The target is an acetyltransferase (GNAT) family protein from Cohnella.

Target sequence: MEHVTTDSWDEALWTEADVIYREAFPEHGRKSEAIVRRMFERGLCTLHVWRMQNEAAAMALTAFDDRSEVLIVDYIAVRRSRQGRGIGRSCVLQLRDWAVGAKPECRGIVIEVEAEETDENAKRIRFWQSAGFRLTEYVHVYIWVPETYRAMSLGFDAAIPLADDGRELFKAITRYHERAYRKTKDGGKV

Starting nanobody (numbered sequentially along the chain): QVQLQESGGGLVQAGGSLRLTCALSERISSNGAMGWFRQPPGKEREFVASLFLESGYKHYTDSVKGRFTISRDNAENTLYLQMNSLKTEDTAVYYCAASDILYLRIDDPKVYWGQGTQVTVSS

The predicted pose of the binder on its target:
Amino acid sequence: MEHVTTDSWDEALWTEADVIYREAFPEHGRKSEAIVRRMFERGLCTLHVWRMQNEAAAMALTAFDDRSEVLIVDYIAVRRSRQGRGIGRSCVLQLRDWAVGAKPECRGIVIEVEAEETDENAKRIRFWQSAGFRLTEYVHVYIWVPETYRAMSLGFDAAIPLADDGRELFKAITRYHERAYRKTKDGGKV
Amino acid sequence: QVQLQESGGGLVQAGGSLRLTCALSERISSNGAMGWFRQPPGKEREFVASLFLESGYKHYTDSVKGRFTISRDNAENTLYLQMNSLKTEDTAVYYCAASDILYLRIDDPKVYWGQGTQVTVSS
């Protein structure tokens, strides 16, 4: 698979990613295009697109947290028609290799998963564990949604381990979300 | 600072209806949210409903789905909670809340809170 990235707004690349983004994440569960554009304007994120046979097969949106030196994966998805073929695991492995090469100071990758004990959530946790991610105990509660979350992490070097405590990992995740939504460059007040 | 003022609480018989109103002193970011929380007697404050301002999407705790409706009036900068088919378990102090940011914890100082309004549902 061809792995293409951008740290700047790229209309064509976003158009490829957006098909998968809208398919995978309901509108109430994803950042709007306006927010994502603003994140690029502020240097907050990287867009990833994986292509197979000149067609976008997967996308991701990631952000590096300088303070904790971890890469946060906000969104990652495989095109629905290509699911169940090991593409997701390959994208996670390529993302890891990209992070090691592109961000020499990066200590690992952090994600958040829904904490509710359902068969679907357990399946998603097992997928990430198969890619080497470790599930943490702390359950994080965001104010505006009924869903709760736990952090999972993948450290790059056992000699420099990531925090074991999900509370610490959520400090990085929370900094990312707060910076993404900072109102100094927001649209109008409503 | 954004100030929130709730009204519309009171005493109502089970099966009845109430409409809570929250007036905001100024507008907030379209990238934020508004919502309602309640604190039942002797319990912690709990999520009831929220409205995402950019998308218009609404979220509800399971116990109120189909009975409560969150809405707002942009012209008057006012948030509503329509409460129908009220039950004694809905008895609580109801709080309005708002923020310019979606991804906050309930205890984050960037969340704006009202003072609360009492709703009492008698059998």

Every structure and binding outcome here is a computed prediction, and nothing has been measured.

## Variant 1

Scoring of Ile28Ser/Asn31Ser/Asp100Val/Leu102Tyr places its predicted binding far below the baseline, which is the starting nanobody. In CDR1, Ser28 loses the backbone hydrogen bond that Ile28 makes to target Val190, and neighbouring Ser30 also leaves that residue. In CDR3, Tyr102 meets target Tyr181 just as leucine does, but Ser99 loses its hydrogen bond to target Trp144 while Ile101 gains one through its backbone. Positions 31 and 100 contribute little either way. A loosened CDR1 may explain part of the drop.

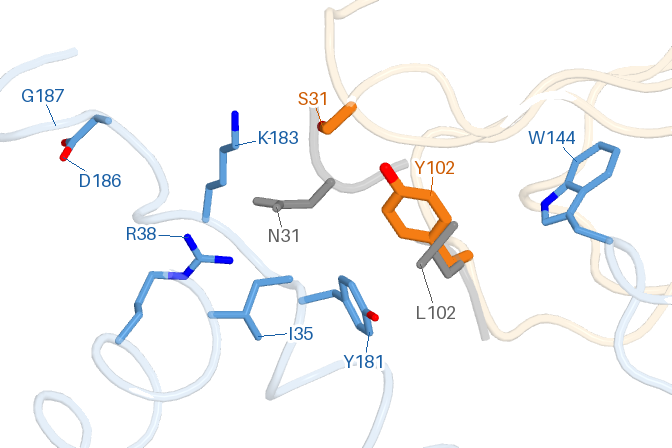
Asn31Ser and Leu102Tyr near target Ile35, Trp144, Tyr181 and Lys183, with old side chains gray, new ones orange and target residues blue. Throughout, dashed lines are the polar contacts of just the one model drawn; some don't hold up in repeat predictions, and the text doesn't count them.

## Variant 2

Relative to the baseline, Ala98Pro/Ile101Val makes the nanobody a much poorer predicted binder, with no reliable placement on the target. Ala98 only grazes target Trp144, whereas Ile101 rests against Glu178 and Tyr181 on a target helix. Valine shortens that reach, and proline could distort the base of CDR3.

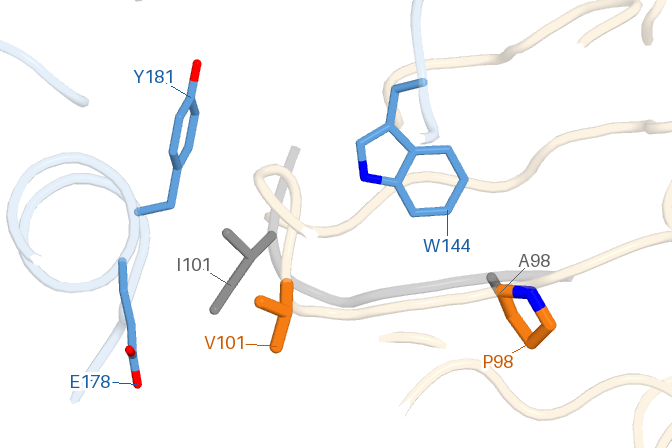
Ile101Val and Ala98Pro with target Trp144, Glu178 and Tyr181.

## Variant 3

Introduced into this binder, Leu102Pro/Tyr103Arg is a major setback for predicted binding, and the model finds no convincing complex. The original pair covers target Tyr181, with Tyr103 also reaching Tyr142 and His177. Proline may constrain the loop just ahead of binder Leu104, whose backbone hydrogen-bonds to target Ile143, though arginine could share the blame.

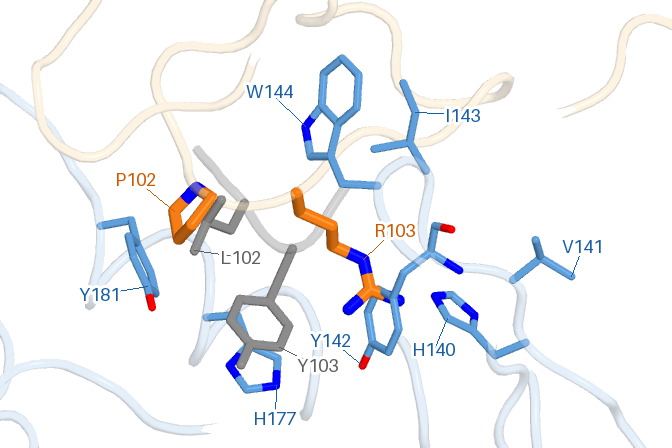
Tyr103Arg and Leu102Pro laid onto the baseline pose, near target Tyr142, Ile143, His177 and Tyr181.

## Variant 4

What Arg27Lys/Gly35Leu produces is far weaker predicted binding, without a dependable pose. Binder Arg27 lies against Lys189 and Val190 at the target's C terminus, and lysine keeps its charge. Gly35 sits at the fringe of target Trp144, so I suspect leucine fills space the tryptophan needs.

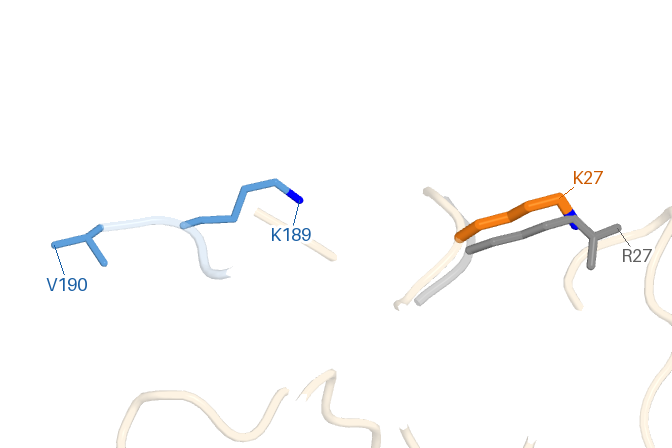
Arg27Lys with target Lys189 and Val190.

## Variant 5

The model estimates that Gly35Asp/Arg105Thr sharply diminishes binding and leaves the docking uncertain. Binder Arg105 hydrogen-bonds to target Tyr138 and leans on His140, contacts that threonine is probably too short to keep. Aspartate at 35 would put a charge in the apparently tight space beside target Trp144.

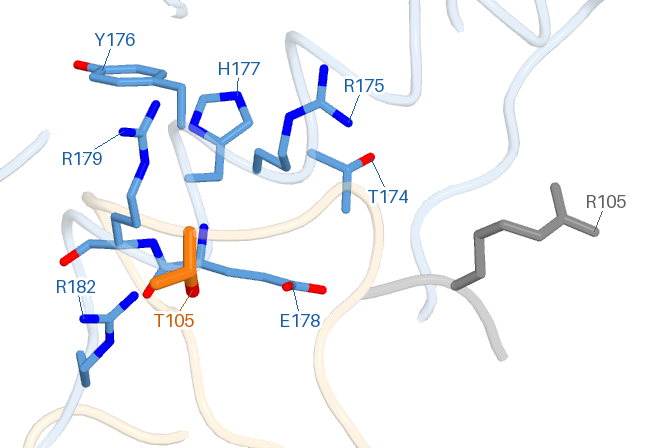
Arg105Thr laid onto the baseline pose, with target residues including His177, Glu178 and Arg182.

## Variant 6

Tyr103Asn/Lys110Arg scores below the baseline for predicted binding. Asn103 still touches target Tyr142 and His177 but no longer reaches Tyr181. Arg110, despite its positive charge, fails to reproduce the salt bridge from Lys110 to target Glu178. Binder Asn31 picks up target Lys183, which apparently does not offset the weaker hold on the helix.

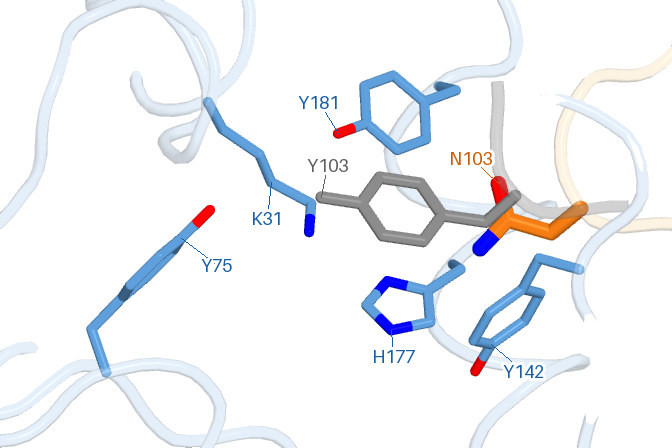
Tyr103Asn with target Tyr142, His177 and Tyr181.

## Variant 7

Compared with the baseline, Ser50Phe/Leu102Pro/Leu104Phe/Asp108Ile is predicted to be a far poorer binder, with no trustworthy pose. Ser50 in CDR2 nestles against target Trp144 and hydrogen-bonds to its backbone. Phenylalanine cannot make that side-chain bond and needs much more room. Pro102 and Phe104 may also disturb the backbone pairing with target Ile143, while Asp108 has no lasting contact to lose.

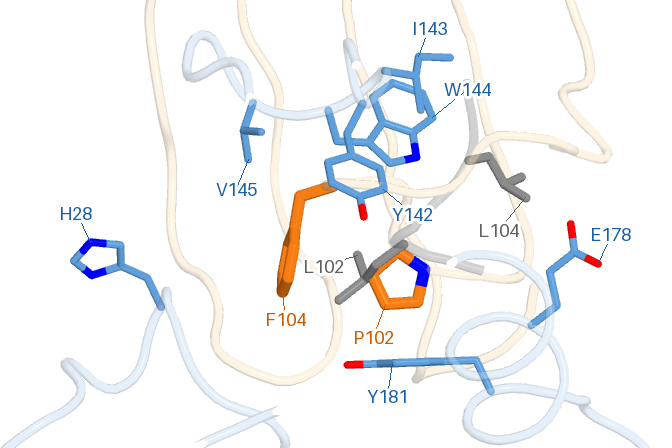
Leu104Phe and Leu102Pro laid onto the baseline pose, near target Tyr142, Ile143, Trp144 and Tyr181.

## Variant 8

In this binder, Gly35Tyr/Ile101Trp is a severe setback for predicted binding, and no clear binding mode emerges. Both mutations add bulk, one beside target Trp144 and the other against target Glu178 and Tyr181. Leucine, aspartate and tyrosine at 35 have now all accompanied a lost pose. That suggests glycine is needed, although each came with a second mutation.

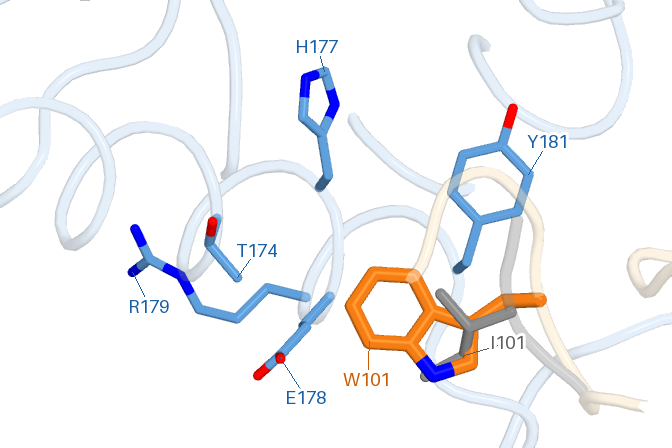
Ile101Trp laid onto the baseline pose, near target His177, Glu178 and Tyr181.

## Variant 9

Ala97Ile/Lys110Arg produces much weaker predicted binding, and the nanobody has no well-defined position. The methyl group of Ala97 touches target Trp144 directly, so a branched side chain could crowd it. Arg110 puts the salt bridge to target Glu178 at risk, but variant 6 keeps a pose with that mutation, which makes Ile97 the likelier culprit.

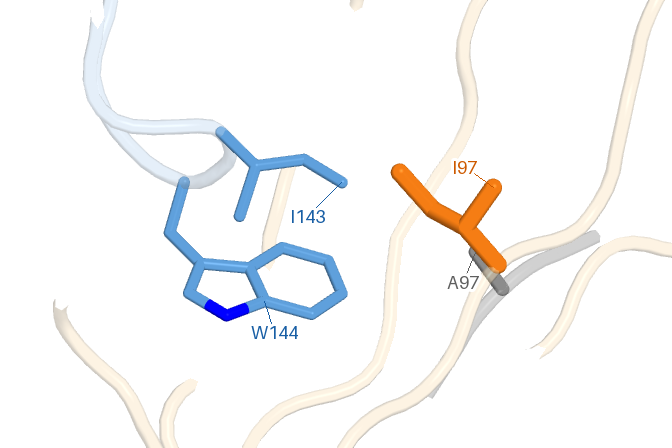
Ala97Ile with target Ile143 and Trp144.

## Variant 10

The model estimates that Leu102Val/Tyr103Lys boosts binding, so this becomes the baseline. Val102 keeps target Tyr181 and adds Trp144. Lys103 touches target Tyr142, His177 and Tyr181 as tyrosine did, plausibly because its long aliphatic stem can lie along those rings.

Elsewhere, binder Asn31 gains a hydrogen bond to the backbone of target Tyr181 and a contact with Lys183, and binder Ser55 takes over from Tyr57 against target Glu27. The gain belongs to the pair, since neither mutation is tested alone.

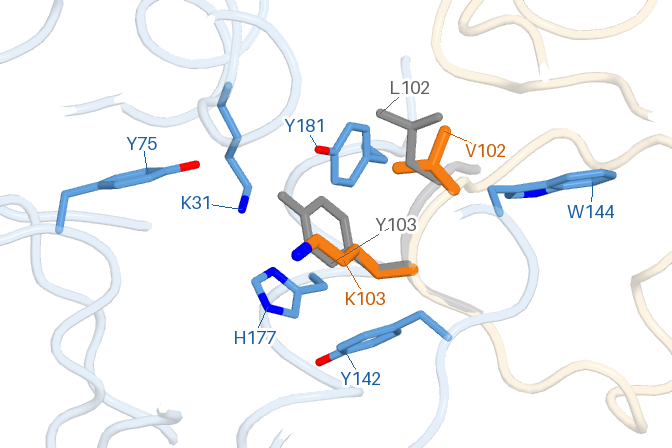
Tyr103Lys and Leu102Val with target Tyr142, Trp144, His177 and Tyr181.

## Variant 11

Scoring puts Ser30Gln/Ser99Trp far below the new baseline in predicted binding, with no credible pose. In that baseline, binder Ser30 hydrogen-bonds to target Lys183 and Ser99 to target Trp144. Tryptophan at 99 removes the hydroxyl and probably competes with the target's own tryptophan for space.

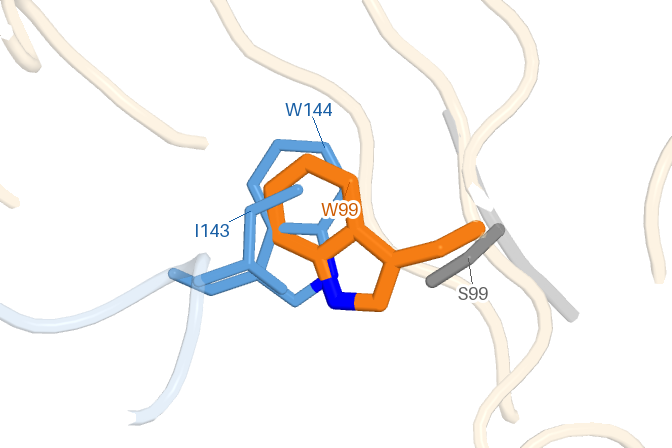
Ser99Trp laid onto the baseline pose, beside target Ile143 and Trp144.

## Variant 12

Relative to the baseline, Asn31Gln/Lys110Tyr makes a better predicted binder, and both mutations are carried forward. The longer Gln31 still touches target Ile35 and Tyr181, but hydrogen-bonds to Ser32 instead of Arg38 and the Tyr181 backbone. Tyr110 gives up the salt bridge and only brushes target Glu178.

The hydrogen bonds from binder Ser30 to target Lys183 and from binder Tyr57 to target His28 also go, as does the contact of Lys103 with target Tyr181. These contacts do not explain the gain, but they suggest the salt bridge is dispensable.

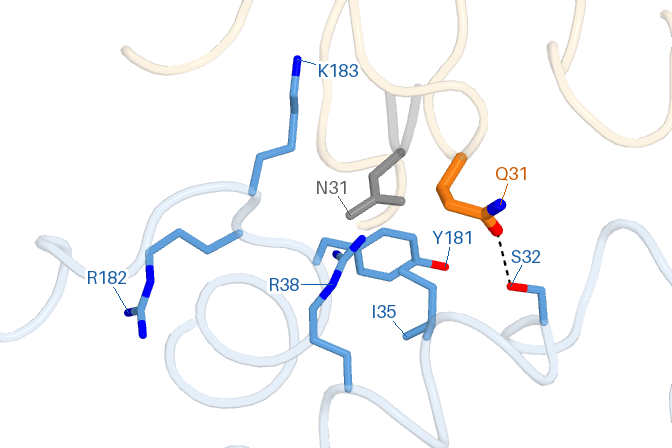
Asn31Gln with target Ser32, Ile35, Arg38, Tyr181 and Lys183.

## Variant 13

Introduced together, Arg27Glu/Phe52Leu/Arg105Ser/Pro109Gly improve predicted binding and give the next baseline. Binder Arg27 has no stable contact by this stage, while its glutamate replacement forms a backbone hydrogen bond to target Lys183, whose charge may also suit it. Leu52 moves to target His28, where phenylalanine touched Trp144 and Val145. Ser105 largely lets go of target His140, and position 109 stays out of contact.

Binder Ser99 now presses against target Trp144 instead of hydrogen-bonding to it, the Ile101 backbone gains a bond to that residue, and Glu54 meets target Ser32. The loops may be seating better, but no single mutation can be credited.

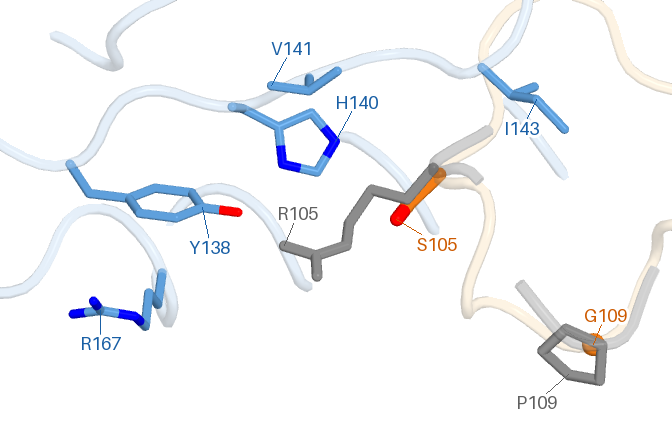
Arg105Ser and Pro109Gly with target Tyr138, His140, Val141 and Ile143.

## Variant 14

What Ser55Gly/Leu104Ile produces is essentially unaltered predicted binding, so the baseline stays. Ile104 preserves both the backbone hydrogen bond and the packing with target Ile143, as one might expect from a similar aliphatic residue. Gly55 retains only a glancing contact with target Glu27, seemingly at little cost.

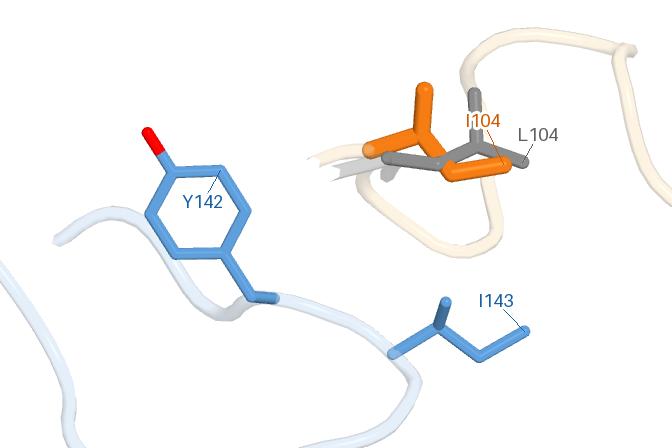
Leu104Ile with target Tyr142 and Ile143.

## Variant 15

The model estimates that Asp100His/Lys103Pro/Ser105Thr/Ile106Leu greatly diminishes binding, and it cannot settle on a complex. In the baseline, Asp100 lies against target Lys183, Lys103 spans target Tyr142, His177 and Tyr181, and Ile106 touches target Ile143. Ser105 is only loosely engaged. Proline is my main suspect, because it removes the long side chain and restricts the backbone next to Leu104, though histidine also removes a favorable charge.

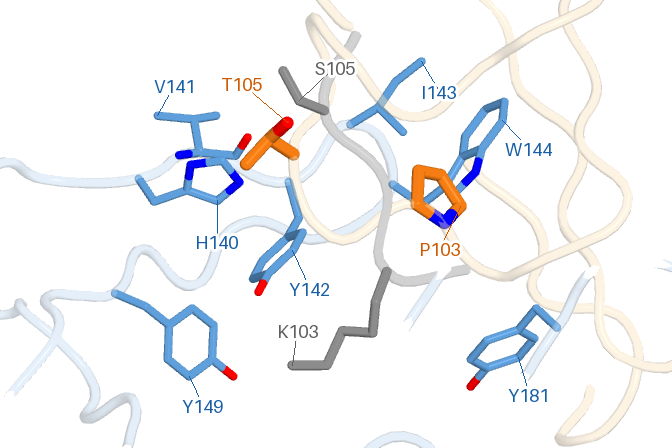
Lys103Pro and Ser105Thr laid onto the baseline pose, near target His140, Tyr142, Ile143 and Tyr181.

## Variant 16

Ala33Gly/Val111Thr scores far below the baseline for predicted binding. Without its methyl group, binder position 33 hardly reaches target Trp144, although Leu52 now touches that residue. Thr111 still meets target Ile143 but offers a hydroxyl to a hydrophobic side chain, and binder Leu104 stops packing there. The likely lesson is that these two target residues need close, nonpolar cover.

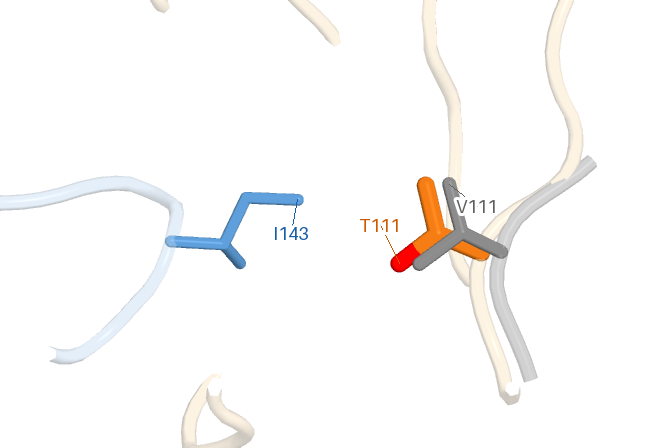
Val111Thr with target Ile143.

## Variant 17

Relative to the baseline, Ser55Tyr/Ile101Leu makes a much poorer predicted binder. Leu101 keeps the backbone bond to target Trp144 and the contacts with Glu178 and Tyr181, and Tyr55 still touches target Glu27. Nearby, binder Leu52 leaves target His28, Gln31 switches its hydrogen bond from target Ser32 to Arg38, and Glu54 hydrogen-bonds to Ser32 instead of packing against it. The bulky tyrosine may displace CDR2, but the contacts do not account well for so large a drop.

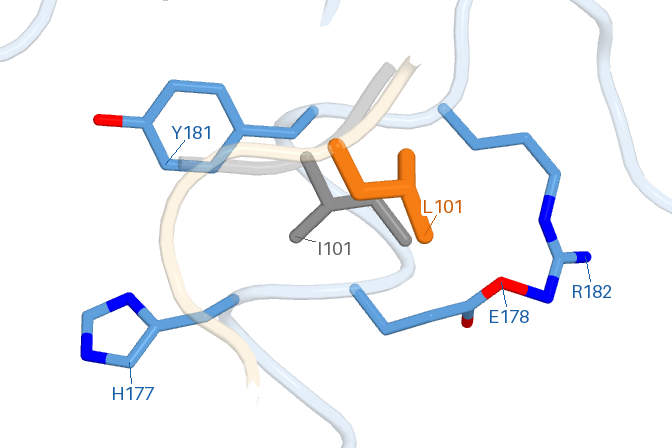
Ile101Leu with target His177, Glu178, Tyr181 and Arg182.

## The resulting design

The best design is variant 13, which carries Arg27Glu/Asn31Gln/Phe52Leu/Leu102Val/Tyr103Lys/Arg105Ser/Pro109Gly/Lys110Tyr. It is predicted to bind far better than the starting nanobody, with a confidently modelled interface.

Final sequence: QVQLQESGGGLVQAGGSLRLTCALSEEISSQGAMGWFRQPPGKEREFVASLLLESGYKHYTDSVKGRFTISRDNAENTLYLQMNSLKTEDTAVYYCAASDIVKLSIDDGYVYWGQGTQVTVSS

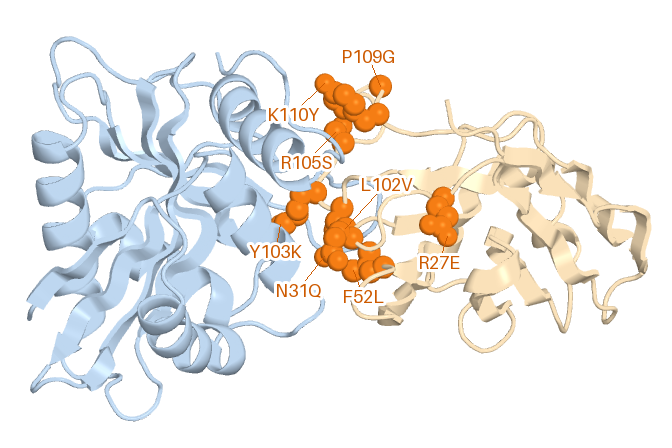
The whole final complex, with the target pale blue, the binder pale orange and side chains that differ from the start as orange spheres.

## What this target wants

The predictions favor a close fit around the target loop bearing Ile143 and Trp144. For Trp144, that means small binder residues at Ala33, Ser50, Ala97 and Ser99, with Gly35 apparently leaving room. Ile143 is best served by the hydrophobic Phe37, Leu104, Ile106 and Val111, with isoleucine tolerated at 104. The backbone hydrogen bonds from binder 101 and 104 to this loop are worth preserving.

Against the target helix carrying His177, Glu178 and Tyr181, the predictions favor Ile101, a compact Val102 and a long Lys103, which also reaches target Tyr142. Binder Tyr110 lies against Glu178, with no salt bridge required. At the edges, binder Glu27, Ser29 and Asp100 meet target Lys183, Gln31 engages target Ser32 and Ile35, and Leu52 and Tyr57 cover target His28. Binder Glu54 remains near the like-charged target Glu27, an untested place to look for gains.

The predictions argue against extra bulk or lost packing around target Trp144, a polar residue facing target Ile143, proline at binder 98, 102 or 103, a large ring at 55, and replacing Ile101. Every variant combines mutations, so these single-position preferences remain inferences.